# Substitutions in a nanobody designed against the ribosomal processing cysteine protease Prp

Target, Prp: MIAVRVREDGIEISGHANYAEAGKDIVCAGVTALTQTLIRSLEHLTRDEIKYEISPGRADIHCGDLSEEGKLLVDSFFIGICQIASEFSEHVNIVQAGPEPKPREGQTKLGSAPGGAERRTL

Starting nanobody, numbered sequentially along the chain: QVKLEESGGGSVQTGGSLRLTCAASGRTDSIFFTGWFRQAPGKEREFVSGILLGDVLFGYADSVKGRFTISRDNAKNTVDLQMNSLKPEDTAIYYCAATTSFSFIRKPEEFDYWGQGTQVTVSS

Here is the predicted structure of the unmutated complex.
């Protein structure tokens, strides 16, 4: 099963759909295409500061404060994921991960917003 | 833009069942995520369950797993919460909430639209 795990600071996509054999799994291919499109679209179509890590069977995206354009791209990603999950509910799910924020007290956040002196984030 | 109205609350004994309904009106095609929250006396409003586009379940609070079931009727623009095996600790005001964009967290401040709430009381 692929898990799309939602955190306060981003998205982790991990696991295998196990819908078909490696190289023929259209569910894995679809999720991968949506994931890569999200990452590349955030990089090319927004000025948002994002970080990501890719490894076999896992993508981890950190996207703290998003612009309106970035939020739209995330919405588009989840529209696509929901479409796949609704058709292949035994192979893809969306879950909330526990709160694992990566705050640094008193530090400037990526994304260069001159953000307020808000405690905790945000 | 979007208006939410809850119904189906009431009083039941421990072990009983209730079905809550959240009816949406207005620009309902813009709803991304509909959820149920509850607030017990003296406590913070907490997430209970939610449903995404395409009837995709977003999850249940641990305290209600196996007892509560969320579902959507797109023809009626309603989201229902079937509550079985009710316990006194389920006593709360239950709120329907919705967003028009994805929210990274299931906290009240991330929801754009709220119903007025419906009381559920579970007696011993």

All structures and effects on binding described here are estimates from a structure prediction model, and none has been measured.

## 1. Position 54

The first mutant changes G to D at position 54, in the binder's CDR2. Its predicted binding outlook is better than that of the starting design. G54 only grazes target S86, whereas D54 forms a backbone hydrogen bond to it. Because the bond uses the main chain, the benefit may come from how the loop sits once flexible glycine is replaced. Elsewhere, binder F58 gains contact with target V95, while binder V56 loses target I94 and binder F104 loses target E8 and G10. This mutant becomes the current lead.

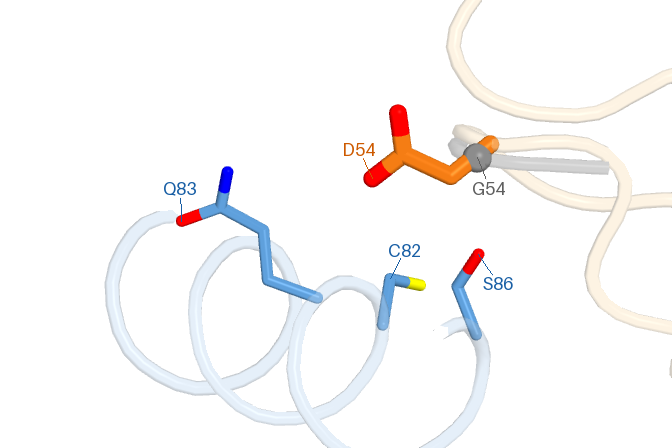
G to D at position 54 beside target C82, Q83 and S86, with the old residue gray, the new one orange and target residues blue. The close-ups each come from a single predicted structure, whose polar contacts are dashed; some don't hold up in repeat predictions, and the text doesn't count them.

## 2. Positions 52, 54 and 59

When L to I at position 52, D to L at position 54 and G to P at position 59 are modeled together, the complex is strongly destabilized. In the current lead, these CDR2 residues respectively pack against target C82 and I94, hydrogen-bond to target S86 and brush target I94. The mutant cannot be placed reliably, so its contacts are unknown. Proline may distort the backbone, but no substitution is tested alone. None is kept.

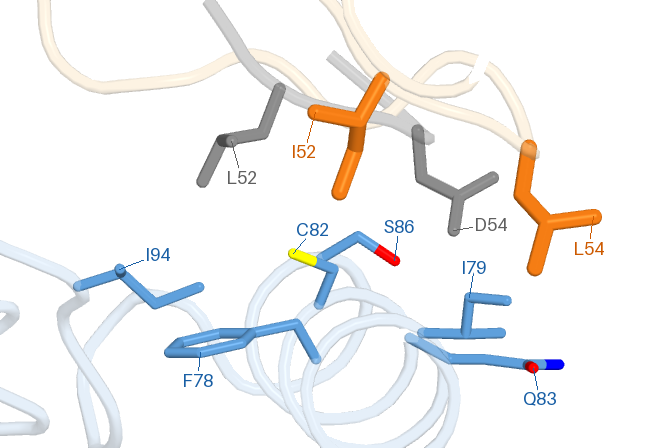
L to I at position 52 and D to L at position 54, with target C82, S86 and I94.

## 3. Positions 53, 58 and 105

With L to I at position 53, F to E at position 58 and I to T at position 105, the binder is predicted to be far looser than the current lead, which stays. No dependable binding mode emerges. In the lead, L53 rests on target C82, I105 skims target V6, and F58 covers target strand residues V6, I94, V95 and Q96. Putting a carboxylate in place of that ring, against a largely nonpolar surface, is the most plausible cause.

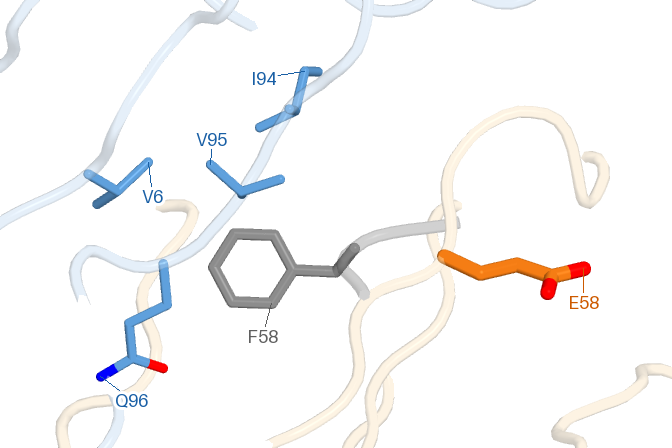
F to E at position 58, overlaid on the earlier pose, with target V6, I94, V95 and Q96.

## 4. Positions 53, 106 and 107

Our model suggests that combining L to F at position 53, R to Y at position 106 and K to H at position 107 hinders recognition of the target. Binder F53 adds target I79 to the existing C82 contact, and H107 stays against target E8. Where R106 hardly reaches target E8, Y106 packs broadly and hydrogen-bonds to the backbone of target V6 and A97. The binder also shifts position. The richer contacts do not explain the decline, and the mutant is dropped.

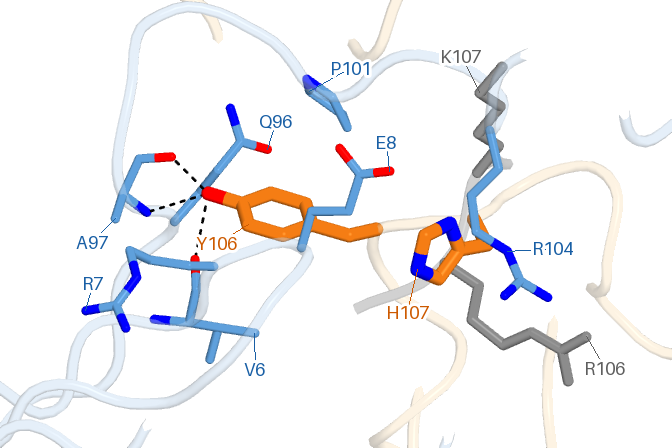
R to Y at position 106 and K to H at position 107 near target V6, E8, Q96 and A97, with the old binder overlaid on the new pose.

## 5. Positions 32, 53 and 106

For F to N at position 32, L to F at position 53 and R to I at position 106, the computed outlook is strongly negative. F32, in the binder's CDR1, lies against target helix residues D75 and I79, but N32 makes no lasting contact. The pose moves, with F53 still on target C82 and I106 now on target R7, E8 and Q96. Binder S103 and F104 also gain contacts. The lost aromatic packing may outweigh these additions, although F53, shared with mutant 4, could contribute. The current lead is unchanged.

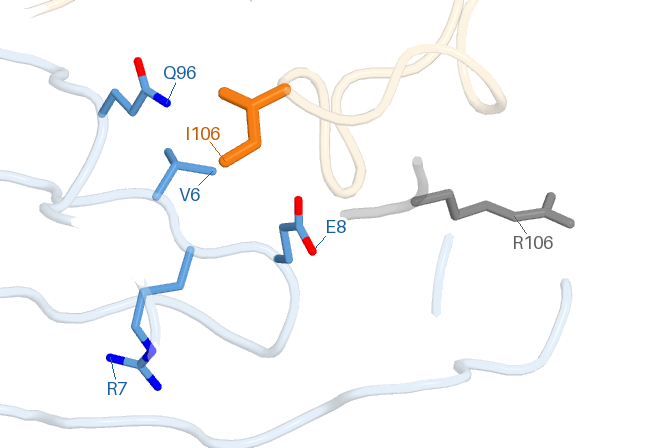
R to I at position 106 near target V6, R7, E8 and Q96, with the old binder overlaid on the new pose.

## 6. Positions 32, 57 and 105

Modeling F to D at position 32, L to M at position 57 and I to V at position 105 greatly destabilizes the complex, and the substitutions are discarded. The mutant's placement is too uncertain to assign contacts. In the current lead, L57 and I105 touch the target only lightly, which points to position 32. Aspartate there would remove packing on target I79 and bring a like charge toward target D75.

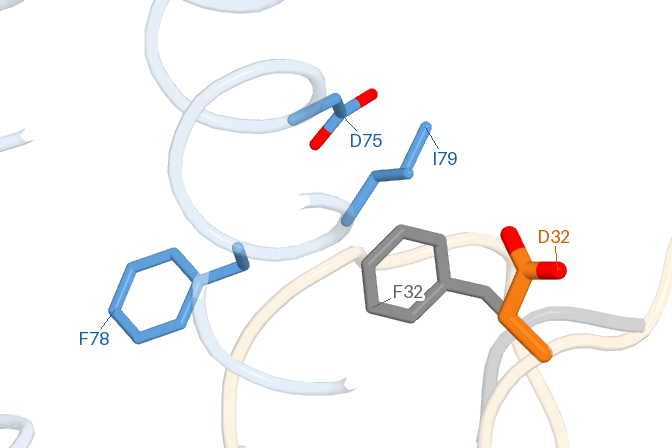
F to D at position 32, overlaid on the earlier pose, with target D75, F78 and I79.

## 7. Positions 52, 53 and 105

The mutant carrying L to I at position 52, L to M at position 53 and I to K at position 105 is expected to bind much more loosely than the current lead and is set aside. I52 keeps target C82 and I94, and K105 trades a faint contact with target V6 for packing on E8. However, M53 only grazes the target helix, and binder V56 and F58 lose target A85 and V95, respectively. CDR2 appears less well seated, suggesting that side-chain shape matters here as well as hydrophobicity.

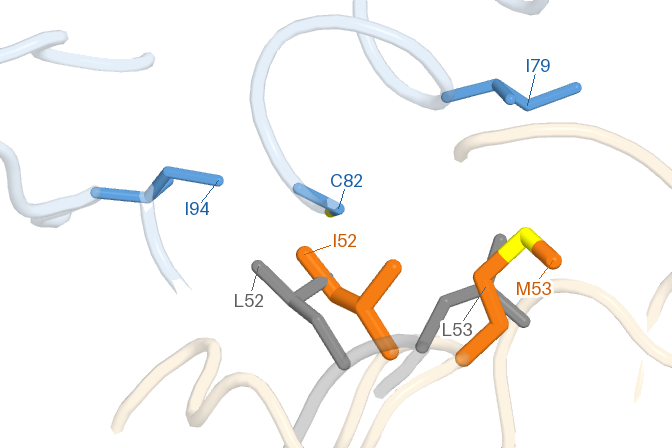
L to I at position 52 and L to M at position 53, with target I79, C82 and I94.

## 8. Positions 53, 102 and 107

The model suggests that L to I at position 53, F to M at position 102 and K to R at position 107 together enhance recognition. I53 reaches target I79 as well as C82. In CDR3, M102 gives up target V6 but retains packing on F78 and the backbone hydrogen bond to D75. R107 stays on target E8 and adds a salt bridge to D65, while binder R106 gains a hydrogen bond to the backbone of target R7. Fuller helix coverage and charge pairing may both help, though their shares cannot be separated. All three substitutions enter the current lead.

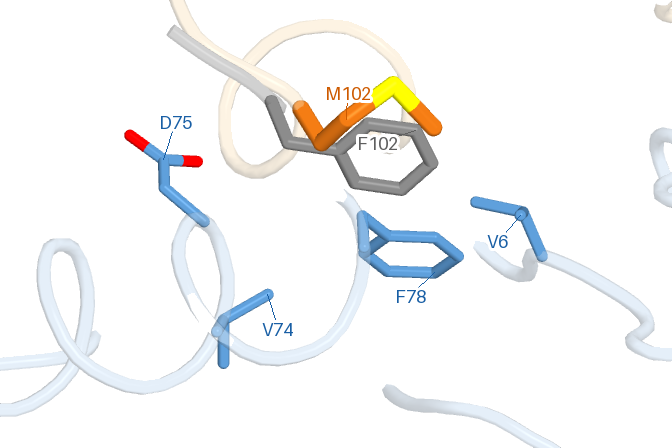
F to M at position 102, with target V6, V74, D75 and F78.

## 9. Positions 32, 56 and 109

This mutant changes F to Y at position 32, V to W at position 56 and E to Y at position 109. Its predicted outlook is much worse, so the current lead stands. In the lead, F32 contacts target F78 and I79, V56 nestles among target C82, A85, S86 and I94, and E109 sits near the like-charged target E8. The mutant yields no trustworthy pose. Tryptophan may be too bulky for the valine's site, outweighing any relief of repulsion.

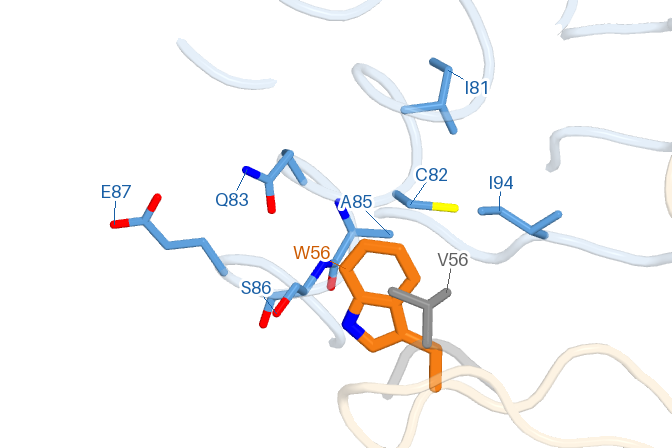
V to W at position 56, with target C82, A85, S86 and I94.

## 10. Position 56

When V to R at position 56 is modeled alone, the complex is severely destabilized. Valine's packing between the target helix and I94 gives way to an unresolved binding mode, and here a single substitution is responsible. The site probably needs a compact nonpolar group and cannot accommodate a long, charged one. V56 is retained.

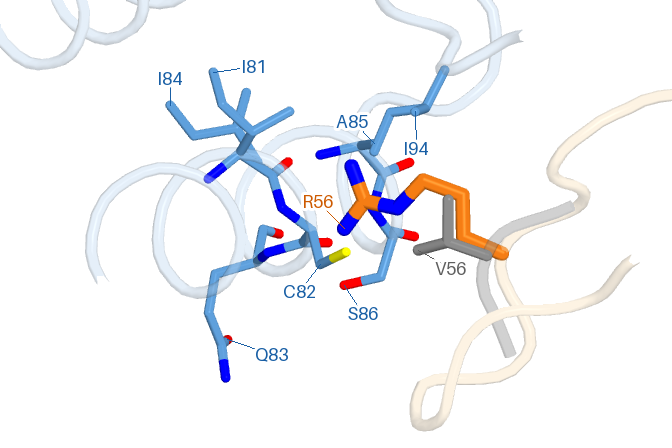
V to R at position 56, overlaid on the earlier pose, with target C82, A85, S86 and I94.

## 11. Positions 57, 103 and 106

With L to P at position 57, S to T at position 103 and R to G at position 106, predicted binding is on par with the current lead, which is kept. P57, like leucine, merely brushes target I94. T103 keeps target K71 and adds V74, but lacks serine's backbone hydrogen bond to D75. G106 forfeits arginine's hydrogen bonds to the backbone of target R7, E8, C63 and G64. Either that network contributes little, or new packing, including binder I105 on target V6, offsets its loss.

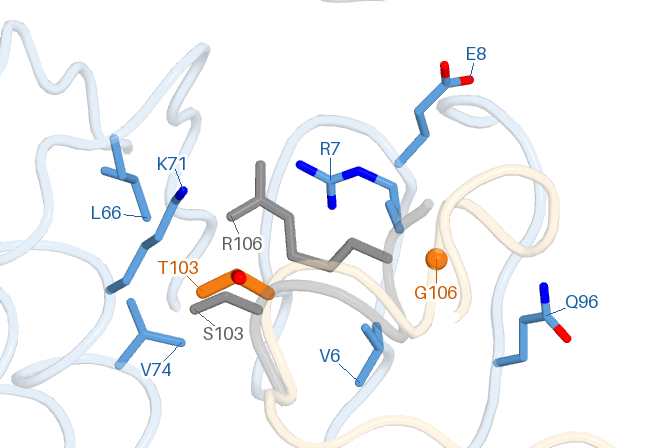
R to G at position 106 and S to T at position 103, with target V6, R7, E8, K71 and V74.

## 12. Positions 56, 58 and 101

Our model indicates that V to L at position 56, F to L at position 58 and S to G at position 101 jointly hinder recognition to a large degree. No reliable complex is obtained. The substitutions alter the close packing of binder V56 and F58 around target I94 and remove the hydroxyl of binder S101, a residue hydrogen-bonded to target D75. Any of these could be responsible, and none is carried forward.

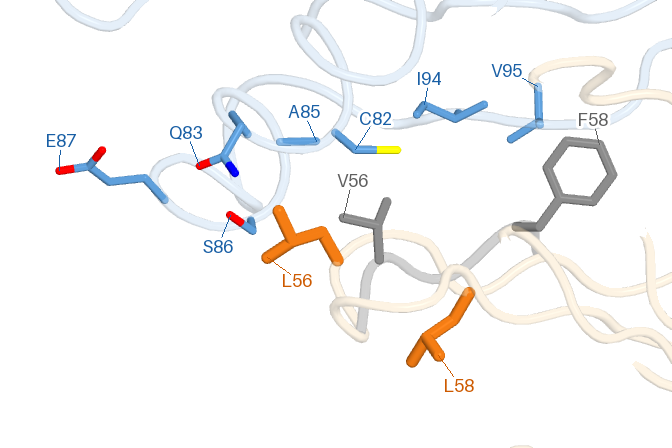
V to L at position 56 and F to L at position 58, overlaid on the earlier pose, with target C82, A85, I94 and V95.

## 13. Positions 54, 107 and 109

For D to Q at position 54, R to K at position 107 and E to D at position 109, the computed outlook is neutral. D54 by now touches the target helix only lightly, and Q54 hydrogen-bonds to target Q83. K107 preserves the salt bridge to target D65, suggesting that either cation serves. D109 no longer lies steadily near target E8, while binder R106 loses its bond to the backbone of target R7. These small changes may cancel. The current lead remains.

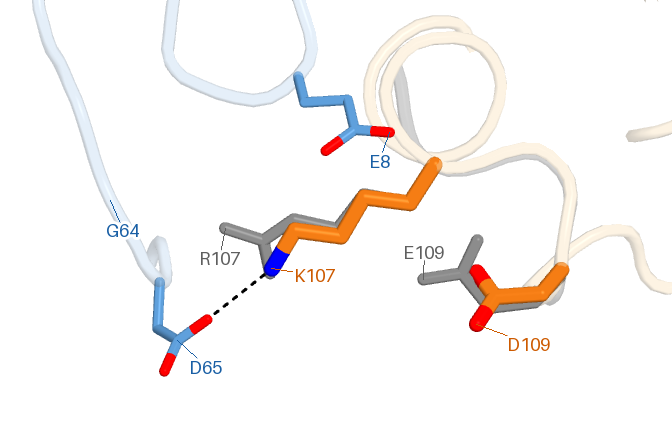
R to K at position 107 and E to D at position 109, with target E8, G64 and D65.

## 14. Positions 30, 31 and 106

When S to R at position 30, I to L at position 31 and R to L at position 106 are modeled, the complex is stabilized. Neither CDR1 position engages the target consistently, before or after. L106 exchanges arginine's hydrogen-bond network for packing on target Q96. Meanwhile, binder F104 gains target L66, and R107 bonds to the backbone of target E8. CDR3 may settle more favorably, although an indirect CDR1 effect cannot be excluded. This mutant becomes the current lead.

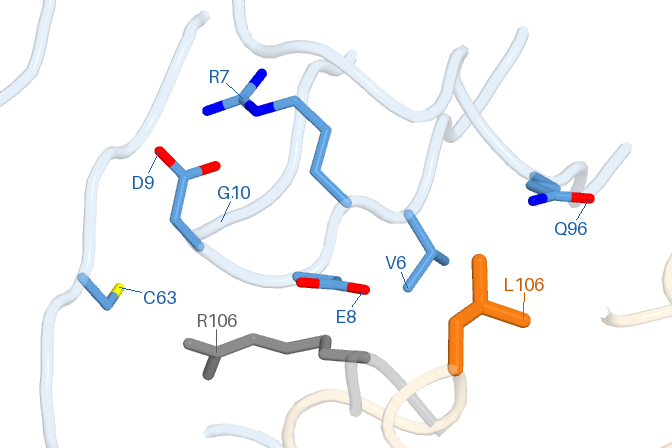
R to L at position 106, with target V6, R7, E8, C63 and Q96.

## 15. Positions 103, 104 and 111

With S to T at position 103, F to S at position 104 and F to Y at position 111, the binder is expected to hold about as tightly as the current lead. S104 loses the ring's contacts with target loop residues E8, D9, C63 and L66, and position 111 stays out of steady contact. New packing may compensate: T103 adds target V74, M102 reaches target V6, and L106 meets target V6 and R7. The substitutions are not adopted.

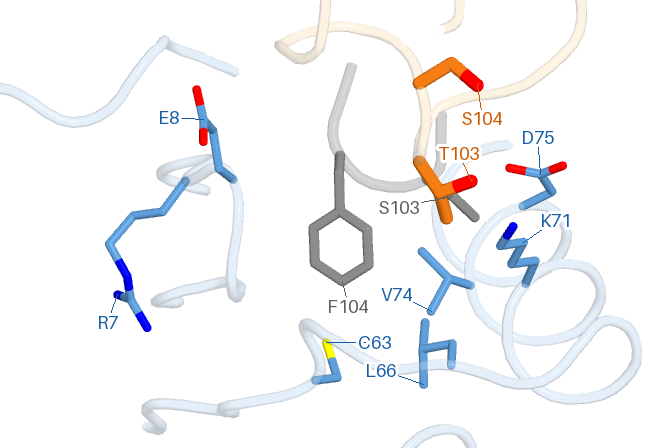
S to T at position 103 and F to S at position 104, with target E8, C63, L66, K71 and V74.

## Final design and what the predictions favor

Mutant 14, which also carries the substitutions of mutants 1 and 8, is the best overall. It has a confidently modeled interface and is predicted to bind far better than the start.

Final sequence: QVKLEESGGGSVQTGGSLRLTCAASGRTDRLFFTGWFRQAPGKEREFVSGILIDDVLFGYADSVKGRFTISRDNAKNTVDLQMNSLKPEDTAIYYCAATTSMSFILRPEEFDYWGQGTQVTVSS

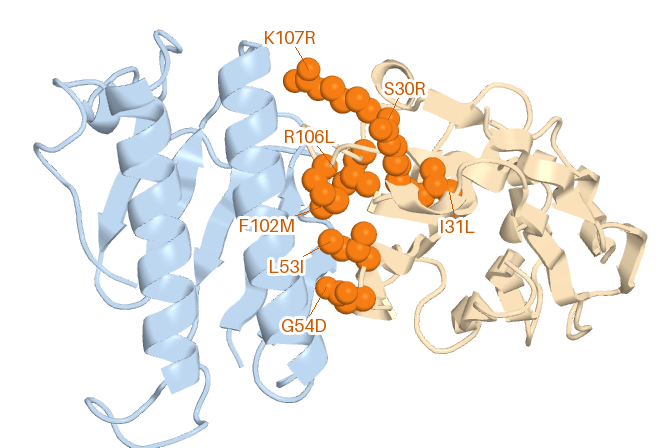
The final complex, with the target pale blue, the binder pale orange and side chains that differ from the start as orange spheres.

The predictions favor a closely fitted hydrophobic surface over the target helix from D75 to S86 and the neighboring strands. On the binder, this means aromatic F32 and F58, aliphatic L52 and I53, and a compact V56, the only one of these tested alone. Binder S101 and the backbone of M102 supply hydrogen bonds to target D75. Aspartate is preferred to glycine at position 54, where glutamine also appears tolerated. Toward the target's acidic loops, the favored designs have a cation at binder position 107, while positions 103, 104 and 106 accept more variation, with leucine at 106 in the best design.

The predictions argue against a long, charged residue at position 56 and, on the evidence of combined substitutions, against added bulk there, isoleucine at 52, and polar replacements at 32 or 58. Extra contacts elsewhere do not reliably improve predicted binding when this hydrophobic core is disturbed.